Nanobody substitutions against archaeal elongation factor 1-beta

The surface this nanobody covers on archaeal elongation factor 1-beta is a face of beta strands, together with a helical stretch and the tail at the C-terminus. It mixes hydrophobic and aromatic side chains with many acidic ones and a few basic ones. All structures and binding outcomes here are computed, not measured.

Target sequence: MAEVIVTFKIMPSSVDDDLTAIEKQAVEQLAKHGRVEGVEQQPLAFGLKSLILYAVFDEQIGNKVDDFADELKSIDGVETCEVEDVRRAIDLD

Starting nanobody: QVQLVESGGGLVQVGGSLRLSCVVSGSLFSMAILGWYRQAPGKRREMVADIKKSGSTKYAGSVKGRFTISRDNAKKTSYLQMNNVKPEDTGVYYCRLLFVRDYWGQGTQVTVSS

Predicted starting complex, target first:
């Protein structure tokens, strides 16, 4: 019942990166640790988009979230991956 | 991506009943707060009701006792049962999903006629 909601923001490394492929790999990677509840694309400029992933993990996994961001950063085509937000699921209830 | 589609609006006689539905596509539904808001012509959008993941509800004073919000997680649907409607209930009704950020539907018109 004690879950945390983590928002990851992925910035692609170039205009030519395949966002659909990056998204698929990111979802698969996060699914090893929790579940992905949603994915969004945010326009940046000149056709570039960032990926926003909303993931849910058990609260006890909390100090490993930065490791998960590092895993996502290792995906081909990813320039950066930041943890944009961390909140407990109870804060929505 | 998350999308919210309202339905069930239309013309209803004073004292009558109407049931609004909001179908949510995507995966955020079960974790989110679901709400209904309304906007009458020339007025600001106002909260009507919300329902938390736990099932706890909150209502605007003007609709309390007449309207009921509910959710069906299996169908990813939020409902607003409107009973004993009054002319002041006329407006565009919007479904809201709050997870980390707000998501809104495009609205459904409810018109209460005498």
């Amino acid at each position: 019942m004690a879950e945390v909601i983590v928002t990851f923001k992925i910035m692609p490394s170039s205009v030519d990166d395949d966002l659909t492929a990056i998204e698929k790999q990111a979802v698969e990677q996060l699914a090893k640790h929790g579940r992905v509840e949603g994915v969004e694309q945010q326009p940046l400029a000149f056709g570039l988009k960032s990926l926003i992933l909303y993931a849910v993990f058990d609260e006890q996994i909390g100090n490993k979230v930065d490791d998960f961001a590092d895993e996502l950063k290792s995906i081909d085509g990813v320039e950066t991956c930041e943890v944009e937000d961390v909140r407990r699921a109870i804060d929505l209830d | 991506q998350v999308q919210l589609v309202e339905s069930g609006g239309g013309l209803v006689q004073v004292g009558g009943s109407l049931r609004l539905s909001c179908v949510v596509s995507g995966s955020l539904f079960s974790m989110a707060i679901l709400g209904w808001y309304r906007q009458a012509p020339g007025k600001r959008r106002e909260m009507v009701a919300d329902i938390k993941k736990s099932g706890s509800t909150k209502y605007a004073g003007s609709v309390k006792g007449r309207f009921t919000i509910s959710r069906d997680n299996a169908k990813k649907t939020s409902y607003l049962q409107m009973n004993n409607v009054k002319p002041e209930d006329t407006g565009v009704y919007y479904c809201r999903l709050l997870f980390v950020r707000d998501y809104w539907g495009q609205g459904t018109q409810v018109t209460v006629s005498s």

Residues are numbered sequentially along each chain, not by an antibody scheme. Target residues are always marked as such, and all others belong to the nanobody. Each mutant is made from, and compared with, the current lead. At first this is the starting nanobody, which the model cannot place reliably on the target.

1. L28S+V100A+R101L ranks worse than the starting nanobody, which stays the current lead. The substitutions shrink hydrophobic side chains in CDR1 and CDR3 and remove a positive charge from CDR3. Neither design has a dependable pose, so contacts cannot explain the drop.

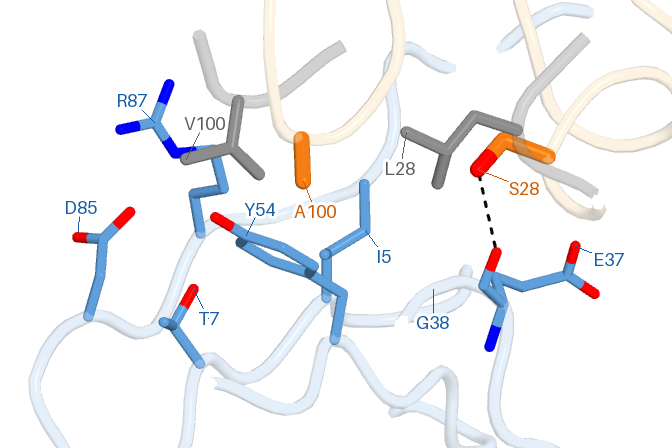
V100A and L28S near target I5, E37, Y54 and D85, with old side chains in gray, new ones in orange and target residues in blue. The close-ups each come from a single predicted structure, whose polar contacts are dashed; the text counts only contacts that most of the models share.

2. L28I+K53R scores about level with the current lead and is not kept. Both substitutions are conservative, moving a hydrophobic branch in CDR1 and exchanging one positive group for another in CDR2. The placement remains uncertain before and after.

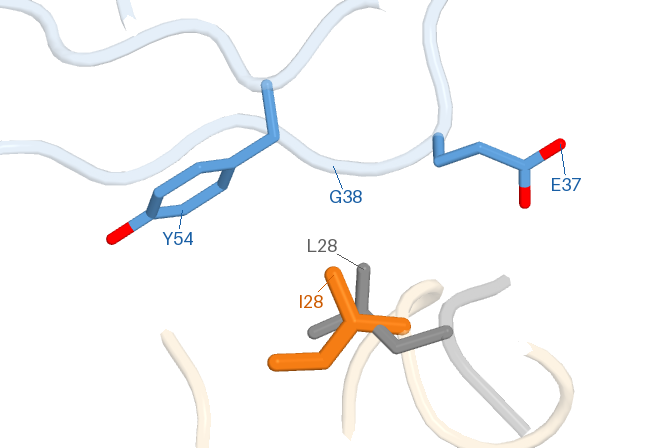
L28I beside target E37, G38 and Y54.

3. With M31Y+S54N+F99Y, predicted affinity is far higher, and this mutant becomes the current lead. A well-defined pose appears. In CDR1, Y31 hydrogen-bonds to target E3 and R35 and lies against target I5, E37, V56 and L92. In CDR3, Y99 rests on target I5, Y54, R87 and L92, while N54 in CDR2 touches target D93. Tyrosine plausibly suits this surface because its ring can cover hydrophobic residues while its hydroxyl tolerates the charged rim. The three substitutions arrive together, however, so the gain belongs to the set.

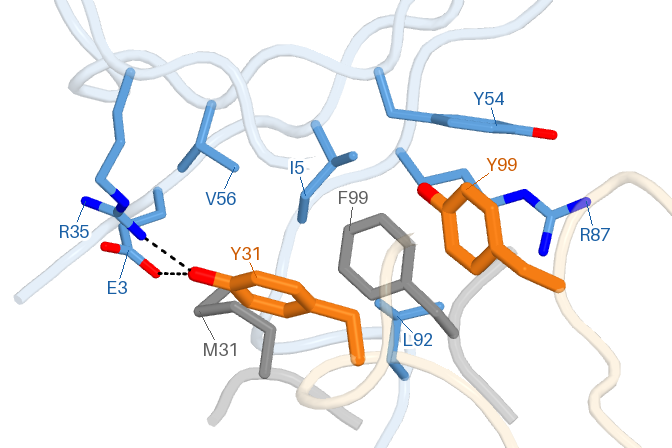
M31Y and F99Y among target E3, I5, R35, Y54, V56, R87 and L92.

4. G26D+Y103K is predicted to be very harmful. In the current lead, G26 of CDR1 only grazes target G38 and V39, while Y103 of CDR3 leans on target E40 and hydrogen-bonds to target E40 and Y54. The mutant has no reliable pose. Lysine may be a poor stand-in for the ring despite its complementary charge, or aspartate may be unwelcome beside an acidic strand.

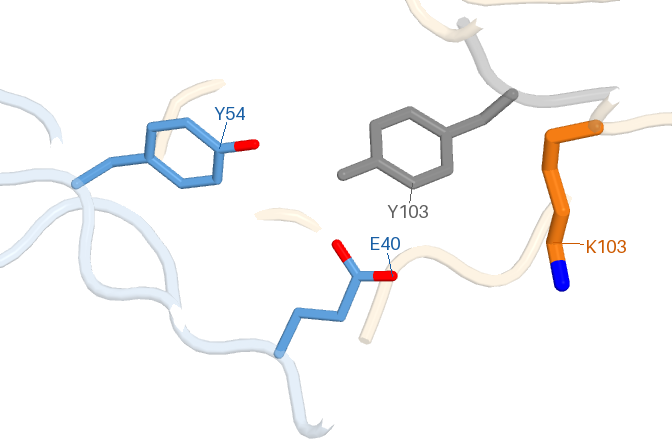
Y103K laid onto the earlier design's pose, with target E40 and Y54.

5. L28A+Y99S+R101H scores far below the current lead, and its placement becomes uncertain. Before the change, L28 sits against target E37 and Y54, and Y99 covers the patch around target I5. R101 forms a salt bridge with target E84, hydrogen-bonds to target Q42 and touches target I52, though it lies near the like charge of target K9. Shrinking two packing side chains while removing most of that positive charge probably takes away too much at once.

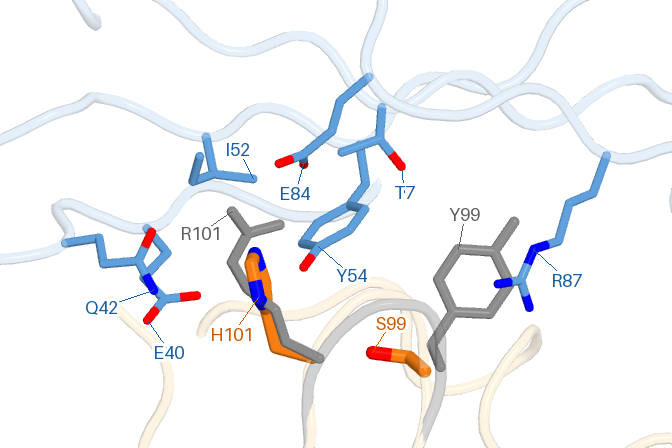
R101H and Y99S laid onto the earlier design's pose, near target Q42, I52, Y54, E84 and R87.

6. Predicted affinity is much lower for L28A+Y31G+Y103F, which the model cannot dock with confidence. Glycine removes the whole side chain that links target E3 and R35 to the hydrophobic patch. Alanine shortens the reach toward target E37 and Y54, and F103 has no hydroxyl to offer target E40 or Y54. Any of these losses could contribute.

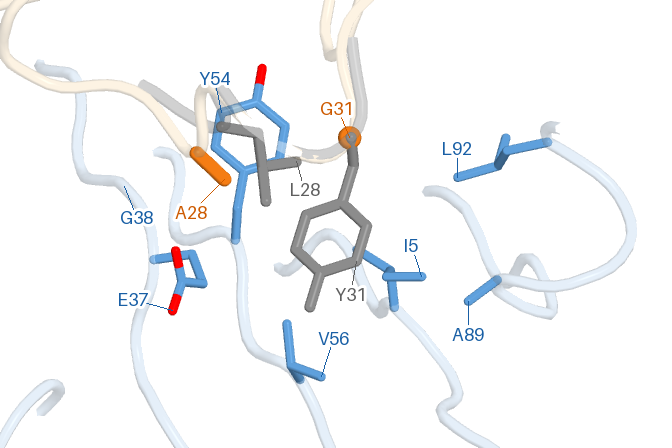
Y31G and L28A laid onto the earlier design's pose, near target I5, E37, Y54, V56 and L92.

7. S27E+Y31F ranks far worse and has no settled pose. S27 in CDR1 makes only glancing contact with target E37, G38 and Y54, so a glutamate there could bring like charges together. F31 keeps the ring but lacks the hydroxyl for bonding to target E3 and R35. Charge repulsion and lost hydrogen bonds are both reasonable readings, and this pair does not separate them.

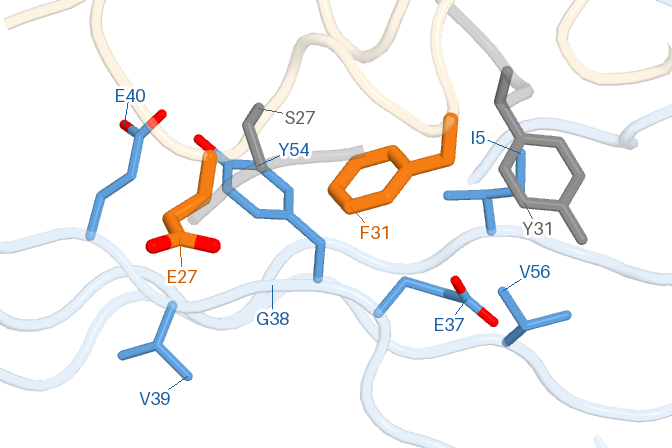
Y31F and S27E with target I5, E37, E40, Y54 and V56.

8. L28I+V100T is predicted to be helpful, and both substitutions pass into the current lead. I28 meets target E37 and Y54 as leucine does, and T100 meets target D85 as valine does. The differences appear elsewhere: S27 gains a backbone-to-backbone hydrogen bond with target V39 and a hydrogen bond to target E40, K53 settles against target L92, and Y103 loses its bond to target Y54. Beta-branched isoleucine may steady CDR1 along the strand, and threonine may be a better neighbor for an aspartate, but neither effect is isolated.

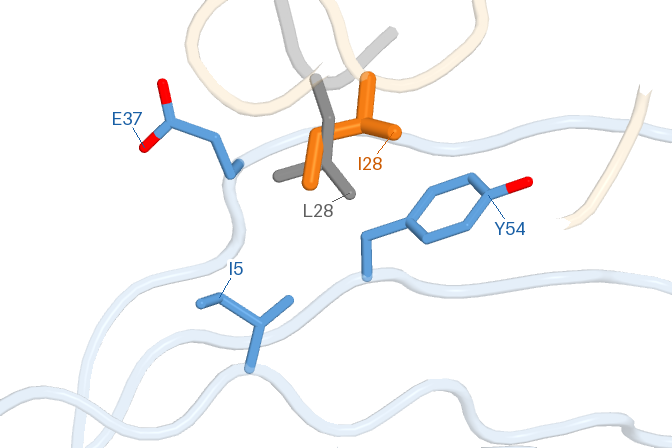
L28I with target I5, E37 and Y54.

9. S27T+Y31N+Y103R scores far below the new lead. All three positions make hydrogen bonds beforehand: S27 to target V39 and E40, Y31 to target E3 and R35, and Y103 to target E40 and Q42. No trustworthy pose remains afterward. The replacements are all polar, which suggests that polarity is not enough without the shape and reach of the original side chains.

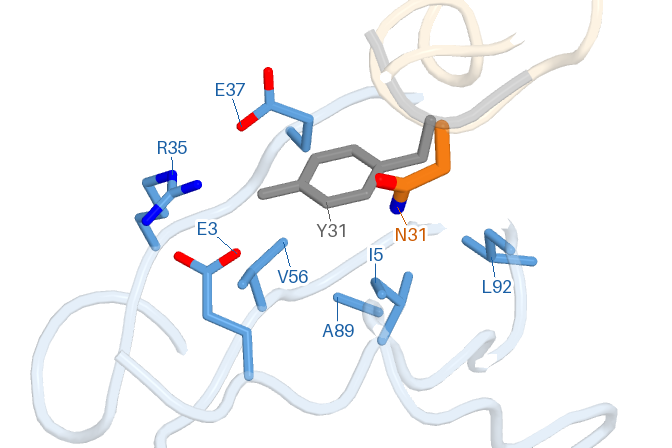
Y31N laid onto the earlier design's pose, among target E3, I5, R35, E37, V56 and L92.

10. For S27T+I28L+K52M, predicted affinity is far lower and the binding mode is unresolved. Threonine adds a methyl group where S27 fits against target V39 and E40, and leucine shifts the branch that meets target E37 and Y54. Methionine removes the charge of K52 in CDR2, which only brushes target L92 and D93. CDR1 may be sensitive to small changes of shape, or the lysine may supply longer-range attraction to the acidic tail.

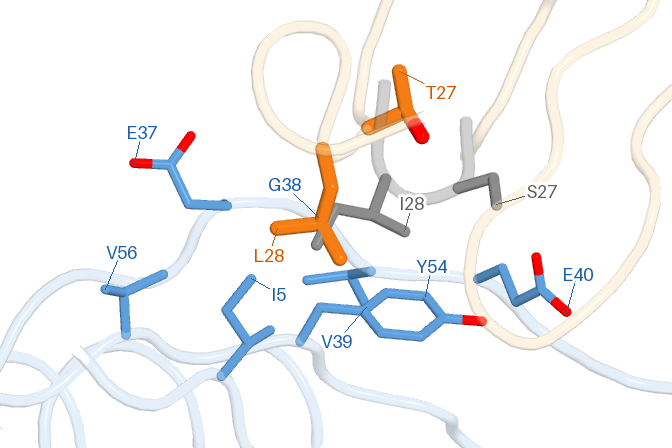
I28L and S27T near target E37, G38, V39, E40 and Y54.

11. I28L+S30G ranks much worse, although it retains a defined pose. L28 still meets target E37 and Y54 and also reaches target I5, while G30 loses the faint contact of serine with target E37. Nearby, S27 gives up its hydrogen bonds to target V39 and E40, and framework V2 leaves target E40. Q1 engages those two target residues instead, and Y103 regains its bond to target Y54. The rearrangement fits a role for isoleucine in positioning CDR1, though a more flexible glycine could also be responsible.

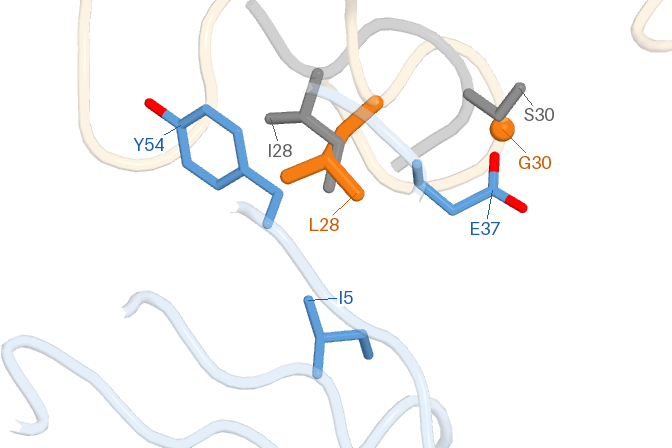
I28L and S30G beside target I5, E37 and Y54.

12. K53R+D102E scores above the current lead and replaces it. R53 preserves the lysine's contact with target L92 and salt bridge with target D93, and it also lies against target A89 and hydrogen-bonds to that residue's backbone. The broad guanidinium group seems well suited to serving a carboxylate and a backbone carbonyl together. Position 102 in CDR3 has no lasting target contact either way, so the contacts point to arginine without excluding an indirect effect of E102. K53R brings no evident gain in mutant 2, perhaps because there is no settled pose to refine.

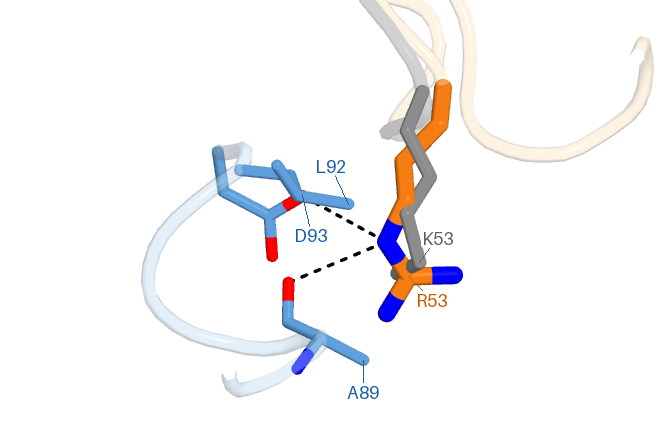
K53R with target A89, L92 and D93.

13. Y31S+T100N is predicted to be strongly harmful, and the model no longer finds a clear pose. Serine has a hydroxyl, but it is probably too short to reach target E3 and R35 and has no ring to cover target I5, V56 and L92. Asparagine also changes the shape presented to target D85, which may add to the loss.

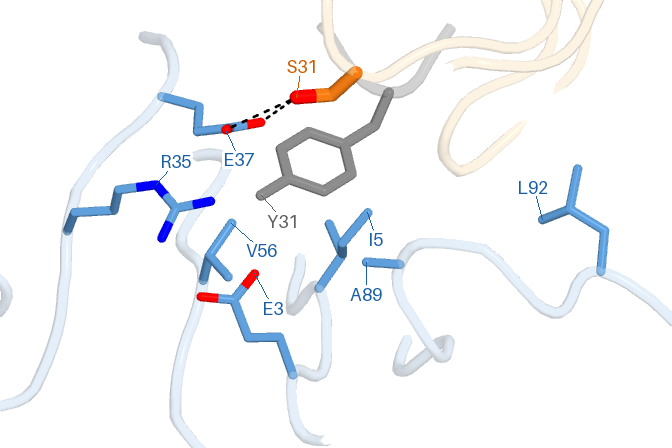
Y31S among target E3, I5, R35, E37, V56 and L92.

14. R53S+Y99F ranks far worse than the current lead. S53 hydrogen-bonds to target D93 through both backbone and side chain, but the salt bridge and the contacts with target A89 and L92 disappear. F99 stays on target I5, Y54 and R87, yet loses contact with target L92 and the hydrogen bond from its own backbone to target R87. R101 now touches target I52 and approaches the like charge of target K9. Both substituted positions let go of the C-terminal helix, a likely source of the penalty.

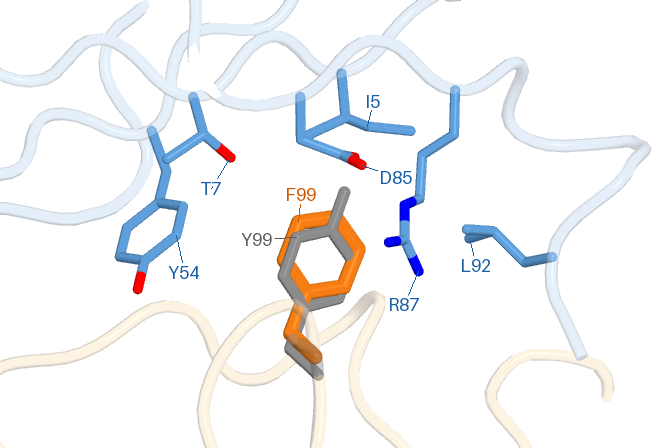
Y99F near target I5, Y54, R87 and L92.

15. Predicted affinity is much lower with Y31W+Y99F. W31 covers target I5, V56, A89 and L92 and hydrogen-bonds to target E37, but the bonds to target E3 and R35 are gone. F99 keeps target I5, Y54 and L92 and loses target R87. S27 and V2 both leave target E40, S27 pairs with the backbone of target E37, and Q1 moves onto target V39 and E40. The hydrophobic patch stays covered, which suggests that the polar contacts around it matter as well.

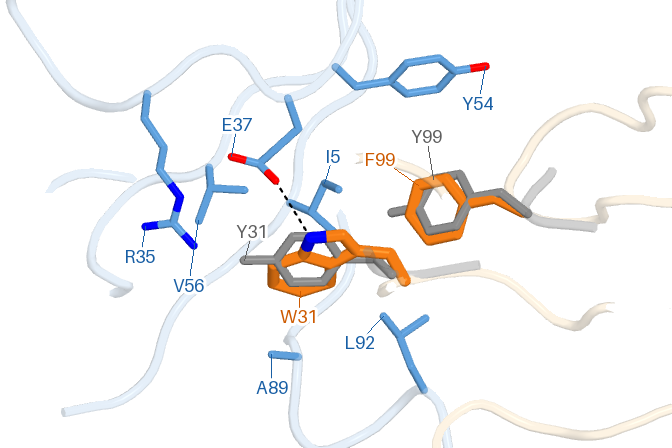
Y31W and Y99F with target I5, R35, E37, Y54, V56, A89 and L92.

16. S27M+S30R+T100W scores far below the current lead. M27 trades the serine's hydrogen bond to target E40 for contact with target Y54. Where S30 skims target E37, R30 places a positive charge close to target R35. W100 extends beyond target D85 to target T7, I52, Y54 and E84, while R101 loses its salt bridge with target E84. The wider packing apparently fails to offset the lost polar contacts and the added repulsion.

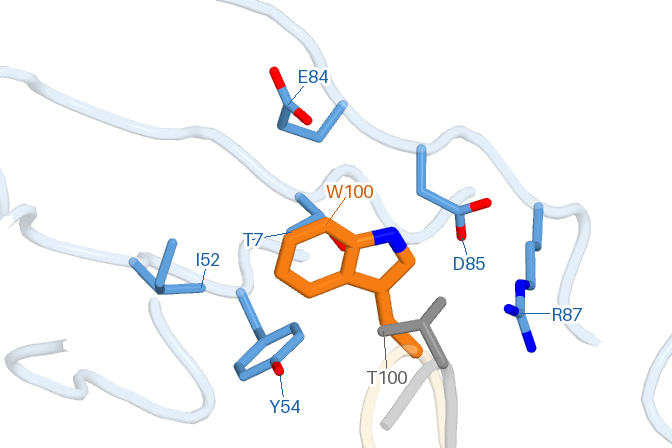
T100W among target T7, I52, Y54, E84, D85 and R87.

17. R53S+T100V is predicted to be very harmful. S53 holds only a hydrogen bond to target D93, without the arginine's salt bridge or its contacts with target A89 and L92. V100 keeps target D85 and adds target T7. Farther away, S27 detaches from target E40 and Y31 loses its bond to target R35. Together with mutant 14, this suggests that position 53 benefits from a long cationic side chain, although R53S never appears alone.

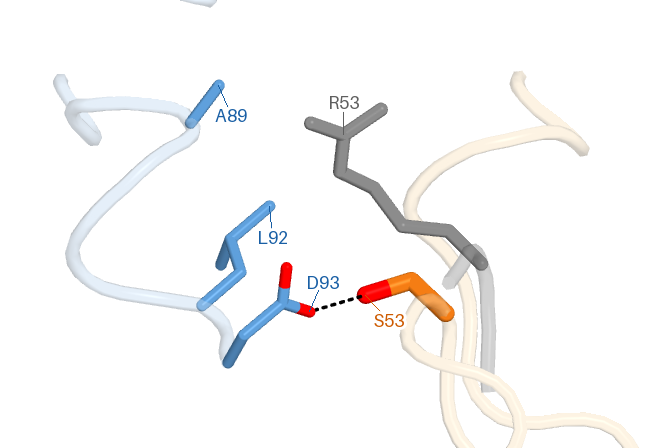
R53S beside target A89, L92 and D93.

18. Y31H+K52R ranks far worse, with no dependable placement. Histidine is aromatic and polar, but its smaller ring may be unable to cover target I5, V56 and L92 while also reaching target E3 and R35. K52 has only marginal contact with target L92 and D93, making position 31 the likelier cause, though a bulkier R52 could also interfere.

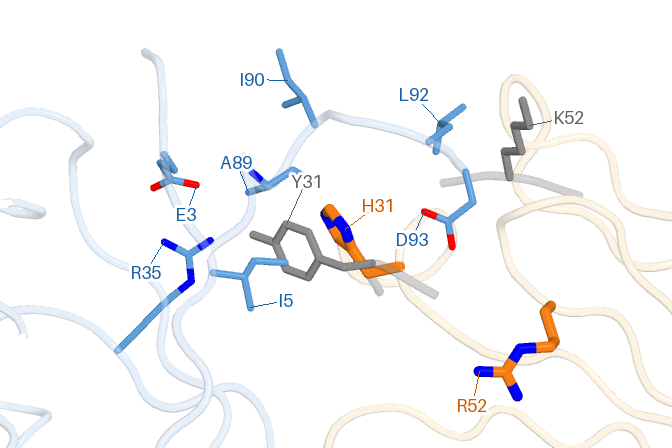
Y31H and K52R near target E3, I5, R35, L92 and D93.

19. With I28Y+R101V, predicted affinity is far lower and the pose is uncertain. Tyrosine may be too large for the space I28 occupies against target E37 and Y54, and valine cannot form the salt bridge that R101 makes with target E84. The current lead is unchanged.

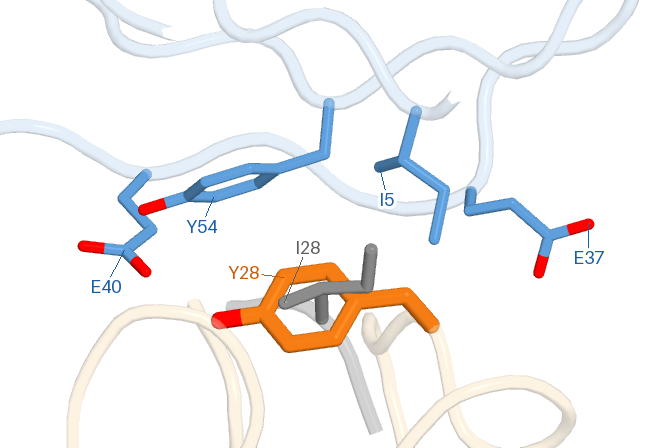
I28Y with target I5, E37, E40 and Y54.

The best design overall is mutant 12, which carries L28I+M31Y+K53R+S54N+F99Y+V100T+D102E. It ranks far better than the starting nanobody and has a confidently modelled interface.

Final nanobody: QVQLVESGGGLVQVGGSLRLSCVVSGSIFSYAILGWYRQAPGKRREMVADIKRNGSTKYAGSVKGRFTISRDNAKKTSYLQMNNVKPEDTGVYYCRLLYTREYWGQGTQVTVSS

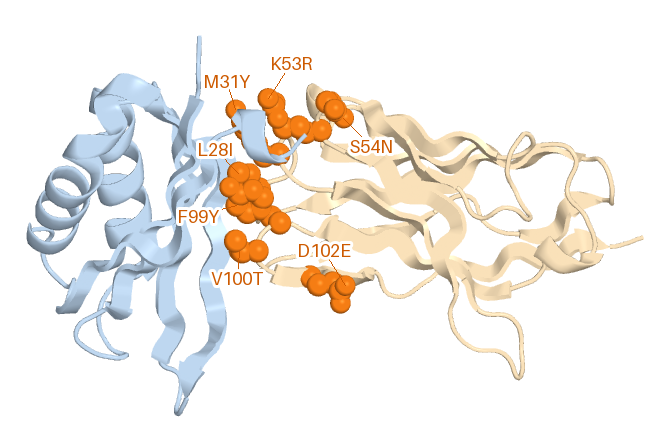
The whole final complex, with the target in pale blue, the nanobody in pale orange and the side chains that differ from the start as orange spheres.

Because every mutant combines substitutions, what this target wants at any single position is an inference. The predictions favor tyrosines at 31 and 99 over the hydrophobic patch formed by target I5, Y54, V56 and L92, with Y31 also bonding to target E3 and R35 and the backbone of Y99 to target R87. Around this core they favor long positive side chains aimed at particular acids: R53 for target D93 and the adjoining helix, and R101 for target E84. Along the acidic strand they favor a branched I28 against target E37 and Y54, and a small polar S27 and an aromatic Y103 hydrogen-bonding to target E40, with V2 alongside. Compact polar residues complete the modelled interface, T100 at target D85 and N54 at target D93.

The predictions disfavor combinations that replace the interface tyrosines, even with other aromatics, or that shorten either arginine. They also argue against extra bulk at 27, 28 or 100, and against placing a like charge near target R35 or E37. On this surface, added hydrophobic contact is not predicted to pay when it comes at the cost of the surrounding hydrogen bonds and salt bridges.